How does a binder grip a surface where greasy side chains lie among charged and polar ones? This site, on an AAA domain-containing protein from Actinomycetota, combines a loop bearing methionine, phenylalanine and proline with neighbouring helices. Covering nonpolar atoms releases water, but burying a polar group without a partner is costly.

Target sequence: MSASETTVLAISLQKGGVGKTTTAINLGAALAELGFRTLIIDLDPQGNASSGLGVRPPEDAPTIADVLRREETLDSIIEPTAEKNLFVAPAPTGQMLAEVEAQLVAEMFPQPRLKDAIDACRDDWDYVLLDCPPTLGRLTVNAFMAADAILAPVQCQYFALEGLRDLSDVVKQVRSALNPNLEIAHYLLTMSEGSKKLSSEVEAELRSAYGDKVFRSSIPYNVKLAEAPSMERSVLKHASTSKGAKAYRDVAKELSHGRTPKAR

Starting nanobody (VHH): QVQLQESGGGLVQAGGSLRLSCAASGSTSKLNAMGWYRQAPGKQRELVAAILLDFLITYANSVKGRFTISRDNAANTVYLQMNSLKPEDTAVYYCNVERFLPGFRTDSYWGQGTQVTVSS

This is the structural model for those sequences.
Amino acid sequence: MSASETTVLAISLQKGGVGKTTTAINLGAALAELGFRTLIIDLDPQGNASSGLGVRPPEDAPTIADVLRREETLDSIIEPTAEKNLFVAPAPTGQMLAEVEAQLVAEMFPQPRLKDAIDACRDDWDYVLLDCPPTLGRLTVNAFMAADAILAPVQCQYFALEGLRDLSDVVKQVRSALNPNLEIAHYLLTMSEGSKKLSSEVEAELRSAYGDKVFRSSIPYNVKLAEAPSMERSVLKHASTSKGAKAYRDVAKELSHGRTPKAR
Amino acid sequence: QVQLQESGGGLVQAGGSLRLSCAASGSTSKLNAMGWYRQAPGKQRELVAAILLDFLITYANSVKGRFTISRDNAANTVYLQMNSLKPEDTAVYYCNVERFLPGFRTDSYWGQGTQVTVSS
Repeated sequence: MSASETTVLAISLQKGGVGKTTTAINLGAALAELGFRTLIIDLDPQGNASSGLGVRPPEDAPTIADVLRREETLDSIIEPTAEKNLFVAPAPTGQMLAEVEAQLVAEMFPQPRLKDAIDACRDDWDYVLLDCPPTLGRLTVNAFMAADAILAPVQCQYFALEGLRDLSDVVKQVRSALNPNLEIAHYLLTMSEGSKKLSSEVEAELRSAYGDKVFRSSIPYNVKLAEAPSMERSVLKHASTSKGAKAYRDVAKELSHGRTPKAR
Repeated sequence: QVQLQESGGGLVQAGGSLRLSCAASGSTSKLNAMGWYRQAPGKQRELVAAILLDFLITYANSVKGRFTISRDNAANTVYLQMNSLKPEDTAVYYCNVERFLPGFRTDSYWGQGTQVTVSS
């Protein structure tokens, strides 16, 4: 087994983004449990990845907003979580990410702010997971400019494939103009109810269209996944034997197959 | 090597509408961003609206809900539909088009400007 380079994954879904932040937290925790040094970058104005792991910076502490304004380095804002190998670059409280979005709007040409910040400390990490905003705006473009690949959580429901088409169109544009290596490399079925006919039909359709890019494991509906953020921990710590915990561990093993953590 | 032809400005009463057009010609492949800036007397030029990458549309807060930007890729033309015009919208409006280059660089092209005057 050889050491691998850092992998930067944007976790993104357009419309009805149930499962995006849950996947960032729990896939991140599962990778960390496997020994990979894992950073979650919280780019969502709601800050749910940060608070869901118990990271609440003081009002005057620097956050990802200051990094995007090029006023702080990424390394200077990273906080440990209670879970070994799992770290967070926290979102600010209040309206600060909305203010950053407004500042980025003033730029005709999107600057690679997040990419530059990650590149300055890239070698410190095995995985960097970008918990993208729910909209396809300037913050999301910045994340896609920085990412090696996109992981798309896909809820098993009738409109799921329509939302993926929209995401795919945006990804093609970003690849063509800003990040030539970007693709949707991973599809993760979430909220799977395997015995329901509609869920099975959506799953079969996705696997037919995207083949090996669809994770073999899917994330079942599991109440423990919904409970874990209020306990400020991943489902792996909150309910280690639950179906949700097992599913994210299986996804992490599939994602990291053939890789070993970097030497420390 | 990109020429921009602006049209559609003029004098209009408050509450009225105008539609600006900007047609690009010459070496027009891969024009990744098209938009409009404006400059009022004594003020700095400001971005009004832009389309990036055929999907990312932005507006200045002062024009949201009143102005609509669109483009026709076959014609290499960007439009600005300006409704519910106010005297504060009086400015010279400039078309700007950018081609994105490797290394996060751009070629940037500007129109000569078209005057929009909104009377009270």

Every structure here is modelled, and every verdict on binding is a prediction drawn from that modelling, not a measurement. Numbering runs sequentially along each chain, not by an antibody scheme. All mutations are in the binder, and each candidate is compared with the baseline, the best design so far.

What happens with F55V+Y59Q? In CDR2, F55 rests against target V170 and Q173, while Y59 only grazes target V105. The pair is predicted to be damaging and is dropped. The model cannot place this candidate reliably. Valine may be too short to reach the helix, though either mutation could be responsible.

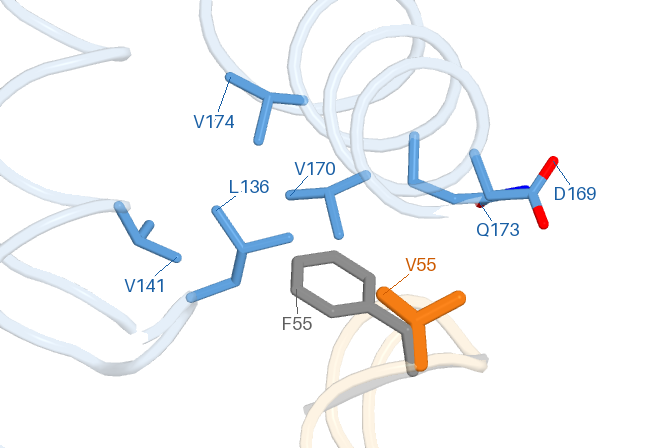
F55V is shown with the old side chain in gray, the new in orange, and target L136, V141, V170, Q173 and V174 in blue. Throughout, dashed lines are the polar contacts of just the one model drawn; a bond that most other predictions lack is treated as absent in the text.

What does T58N do? T58, in CDR2, lies against target V105. The mutation is predicted to be advantageous and enters the baseline. N58 keeps that contact and adds a hydrogen bond to target R138, probably because its amide reaches farther than threonine's hydroxyl.

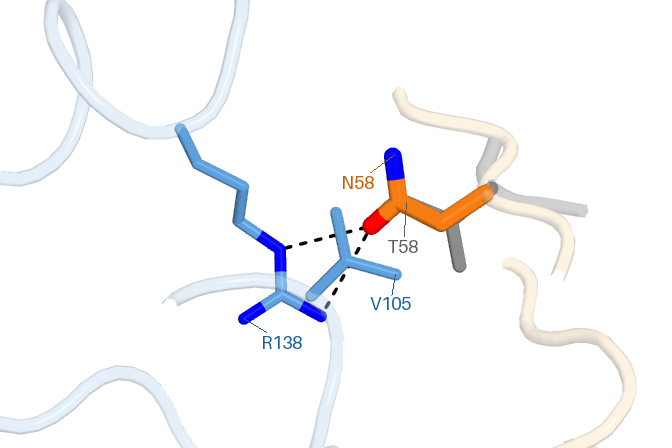
T58N appears beside target V105 and R138.

How does M34L+D54L+R105E fare? The original residues only brush target M108, Q173 and F109, respectively. By the model, this candidate is less likely to bind, so the baseline stands. The replacements remain peripheral, while binder L53 gains contact with target L178 and binder L52 loses target M108. These shifts do not clearly explain the result.

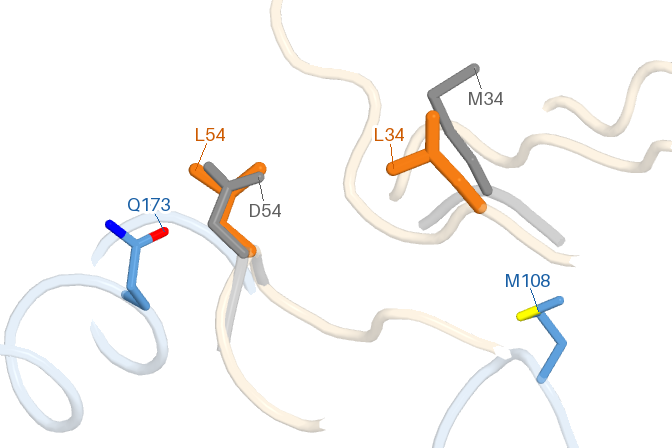
M34L and D54L are drawn with target M108 and Q173.

What about L53Y+R105Y? L53 skims target Q173, V174, A177 and L178, and R105 sits at the edge of target F109. The combination is predicted to be severely damaging and is discarded. No dependable complex emerges. A tyrosine at 53 might crowd the helix, but its effect is not isolated.

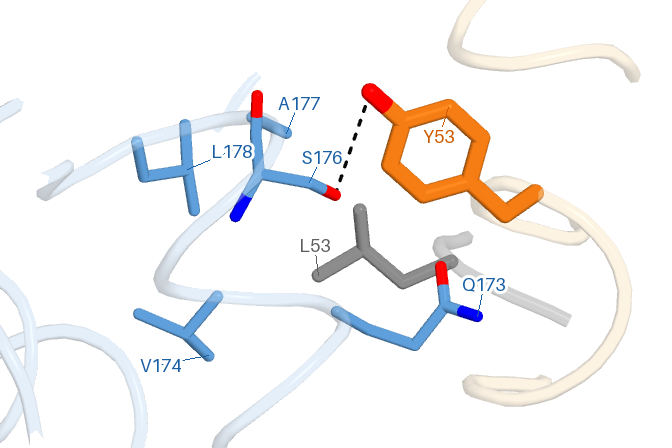
L53Y is shown near target Q173, V174, S176, A177 and L178.

How does the site respond to F55R+L56M+F100Y? F55 meets target V170 and Q173, L56 meets target G137 and R138, and F100, in CDR3, spans target F109, P110 and L178. Binding becomes far less likely, by the model, and nothing is kept. The candidate's placement is uncertain. Adding a charge and a hydroxyl to largely nonpolar contacts is a plausible cause.

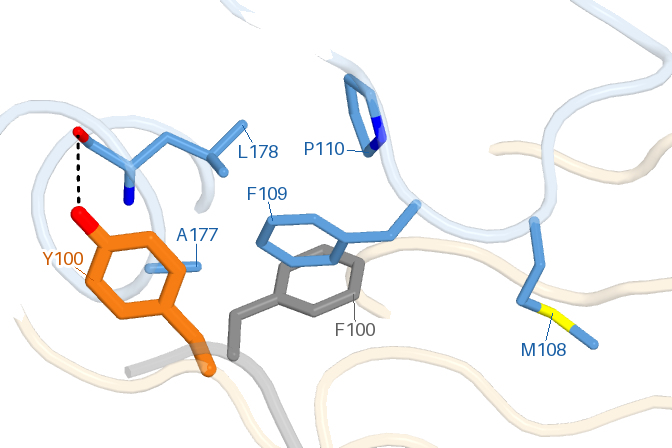
F100Y appears with target M108, F109, P110, A177 and L178.

What follows from L52W+E98V+F104R? L52 contacts target M108, P110 and R138, E98 also meets M108, and F104 covers target F109, P112, K115 and M145. The set is predicted to be damaging and is left behind. W52 adds target V141 and L178 and a hydrogen bond to the M108 backbone, while V98 stays against M108. R104 forms a salt bridge with target D116 but retains only P112 of its former partners, and binder N96 loses M108. The lost packing may outweigh the new bonds.

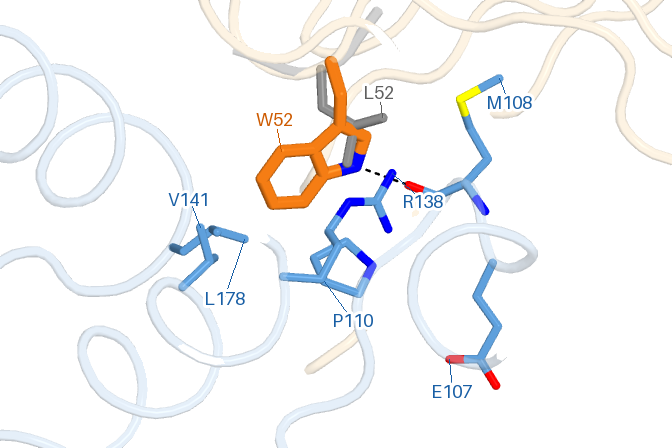
L52W is drawn among target E107, M108, P110, R138, V141 and L178.

What is the effect of A33D+M34Q? In CDR1, A33 sits against target M108, which M34 scarcely reaches. The model makes this candidate much less likely to bind, leaving the baseline unchanged. It yields no trustworthy arrangement, perhaps because aspartate would have to shed water beside a methionine that cannot offset its charge.

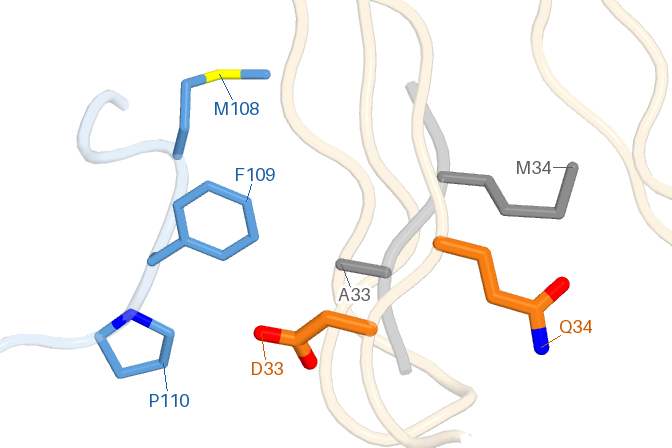
A33D and M34Q are shown by target M108, F109 and P110.

What does R105G do alone? R105, in CDR3, makes only glancing contact with target F109. The mutation is predicted to be highly damaging and is not retained. The binding geometry becomes uncertain, which so faint a contact cannot explain. Glycine may loosen the loop that presents binder F100 and F104.

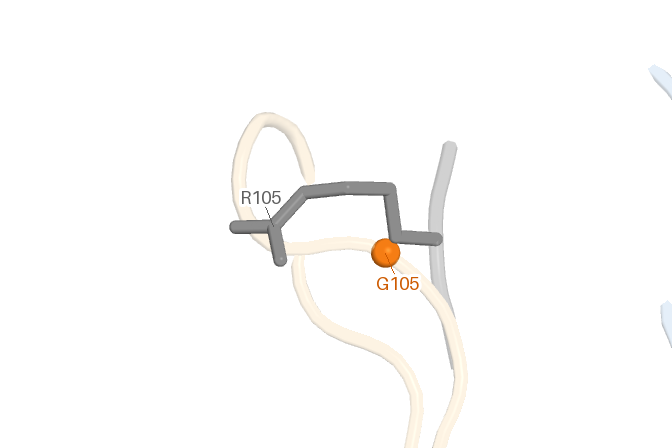
R105G is shown with no target residue close enough to draw.

How does N96I+E98Q compare? Both original CDR3 residues lie against target M108. This candidate is more likely to bind, by the model, and becomes the baseline. Both replacements keep that contact, while binder F55 gains target V174 and binder L52 loses target R138. Greasier, uncharged surroundings probably suit the methionine, although neither mutation can be credited separately.

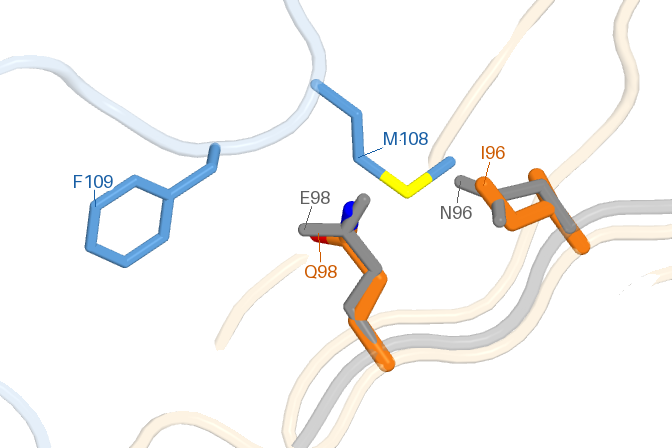
N96I and E98Q appear beside target M108 and F109.

What comes of F55N? The ring of F55 now contacts target V141, V170, Q173 and V174. The change is predicted to be strongly damaging, so phenylalanine stays. N55 merely grazes V170 and Q173. Binder L53 gains Q173, but binder A33 loses target M108. A small polar amide seems a poor substitute for a ring among valines.

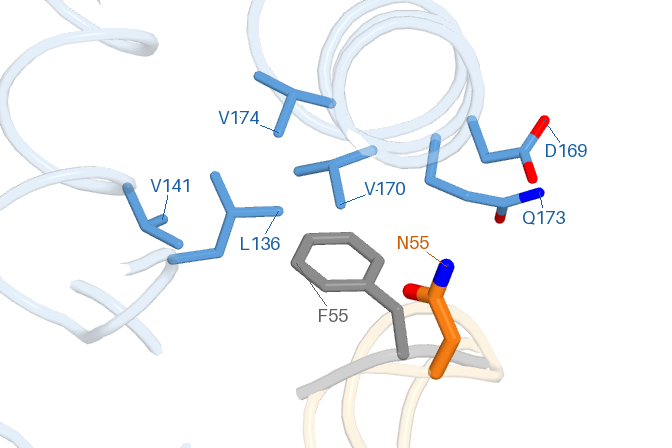
F55N is drawn with target L136, V141, V170, Q173 and V174.

And Q98G? Q98 leans on target M108. Its replacement is predicted to be tolerated, with essentially no change, and the baseline keeps glutamine. G98 only brushes target F109. Binder A33 shifts from M108 to F109, binder F104 loses F109, and binder L53 gains target A177 and a backbone hydrogen bond to target Q173. The side chain at 98 appears dispensable, perhaps because other contacts compensate.

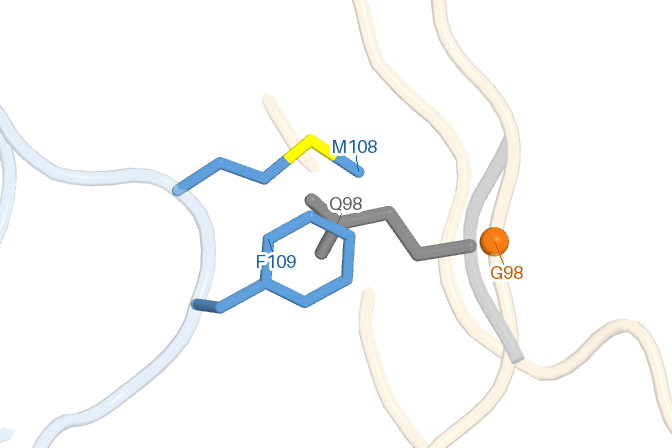
Q98G is shown near target M108 and F109.

Where does L56E+R105G+T106Y lead? L56 rests on target G137, and T106 on target F109, which R105 just reaches. By the model, binding is far less likely, and the set is rejected. No reliable complex is found. R105G was already damaging alone in an earlier baseline, and a carboxylate beside G137 could add a penalty.

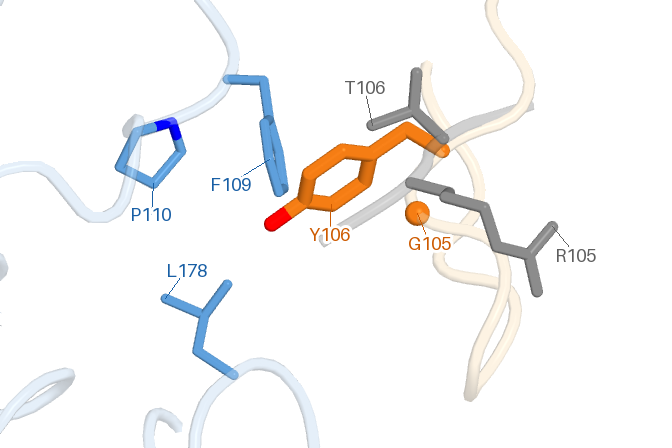
T106Y and R105G are overlaid on the earlier design's pose, with target F109, P110 and L178.

What does the model make of L53E+D54N+I96P? L53 lightly touches target Q173, V174, A177 and L178, D54 grazes Q173, and I96 contacts target M108. The combination is predicted to be very damaging and goes no further. Its position on the target is unresolved. Proline could distort the base of CDR3, and glutamate may suit the mostly nonpolar helix face poorly.

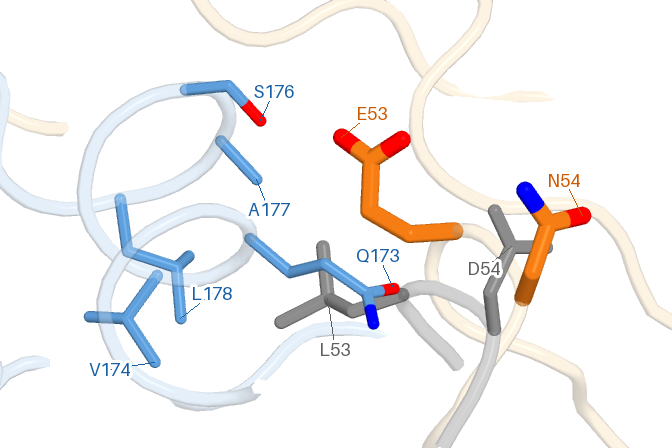
L53E and D54N appear with target Q173, V174, S176, A177 and L178.

How does L52I+R105N+T106Y turn out? L52 lies against target P110, T106 against target F109, and R105 at that ring's margin. Together the mutations are predicted to be advantageous, and all join the baseline. I52 only skims target M108, P110 and R138, N105 remains peripheral, and Y106 rests on F109. Binder L53 gains target V174 and a backbone hydrogen bond to target Q173. Aromatic pairing or a better seated CDR2 could account for the gain.

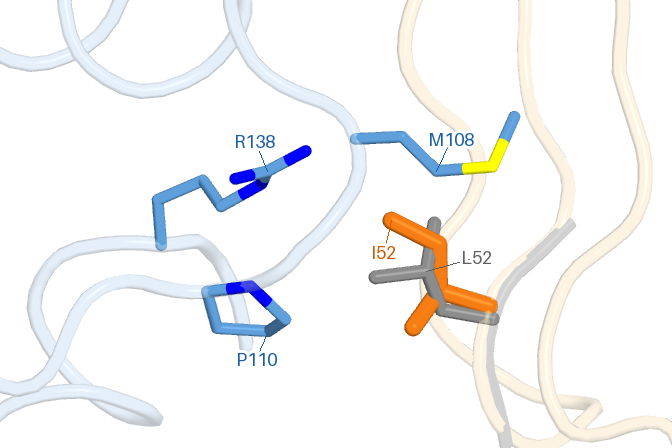
L52I is drawn beside target M108, P110 and R138.

What happens with F104Y? F104 covers target F109, P112, K115 and M145. The candidate is about as likely to bind, by the model, and F104 is kept. Tyrosine meets the same partners, suggesting that the ring does the work and the hydroxyl finds room.

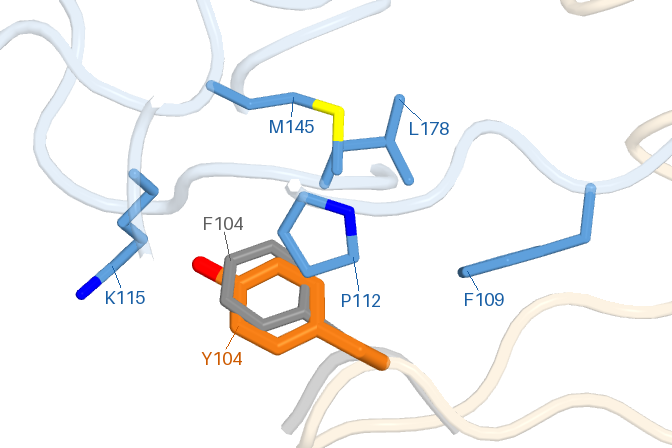
F104Y is shown among target F109, P112, K115, M145 and L178.

What does F100V change? F100 bridges the target's loop, at F109 and P110, and its helix, at L178. This mutation is predicted to be severely damaging and is set aside. V100 reaches only F109. Binder N32 and I52 gain F109 and binder L56 gains target R138, but binder A33 and Y37 lose target M108, including Y37's hydrogen bond to its backbone. The ring probably helps seat the whole target loop.

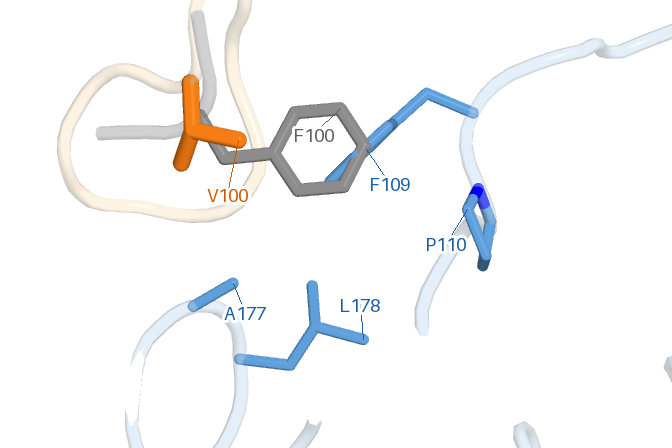
F100V appears with target F109, P110, A177 and L178.

How does I52F fare? I52 makes light contact with target M108, P110 and R138. By the model, the candidate is much less likely to bind, so isoleucine remains. F52 engages target F109, P110 and L178, binder L56 gains R138, and backbone-involving hydrogen bonds link binder D54 to target Q173 and binder Q98 to F109. However, the binder's framework loses Y37's packing and hydrogen bond with M108, and L47's contact with target A106. The bulkier side chain may lever the framework away.

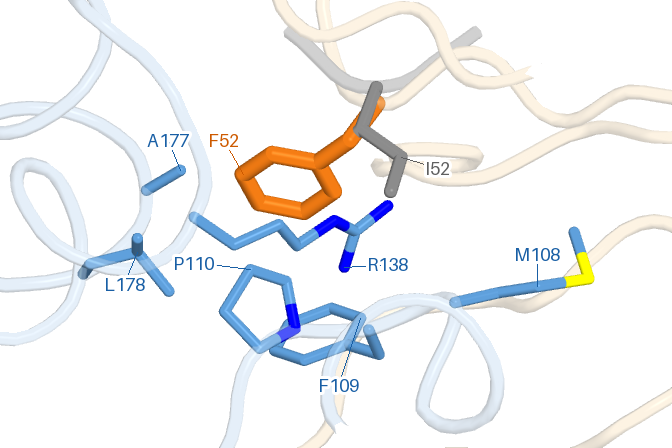
I52F is drawn with target M108, F109, P110, R138, A177 and L178.

Which design comes out best overall? It carries L52I+T58N+N96I+E98Q+R105N+T106Y. By the model, it is far more likely to bind than the starting nanobody, and its interface is predicted with confidence.

Final sequence: QVQLQESGGGLVQAGGSLRLSCAASGSTSKLNAMGWYRQAPGKQRELVAAIILDFLINYANSVKGRFTISRDNAANTVYLQMNSLKPEDTAVYYCIVQRFLPGFNYDSYWGQGTQVTVSS

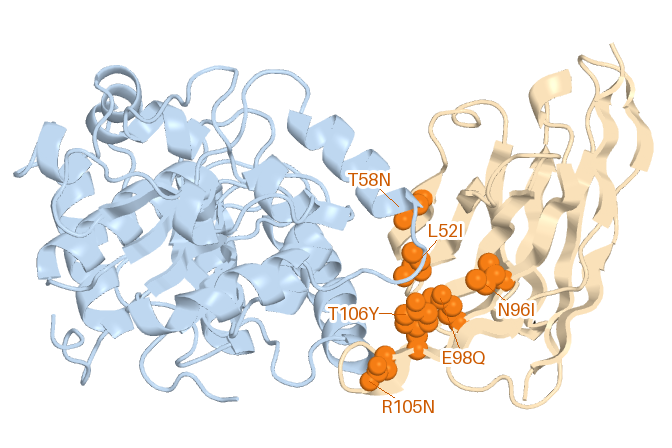
The whole final complex shows the target in pale blue, the binder in pale orange, and side chains that differ from the start as orange spheres.

What does this target want from a binder? The predictions favor an uncharged, largely nonpolar enclosure for target M108, built from binder A33, Y37, L47, A50 and I96, with Y37 hydrogen bonding to its backbone. Binder Q98 lines it too but appears optional. They also favor aromatic rings at binder 55, against the target's helical valines, at 100, between loop and helix, and at 104, where phenylalanine or tyrosine serves. Binder N58 supplies a polar partner for target R138. Binder L53 and L56 rest on the target helix and G137, respectively, and binder Y106 on target F109, though their separate contributions are untested.

The predictions argue against small replacements at binder 55 or 100, a bulky ring at 52 and glycine at 105. Charges at 33, 53, 55, 56 or 104 and proline at 96 also look risky, but appear only in combinations. New contacts seem to be worth little when they cost the hold on target M108.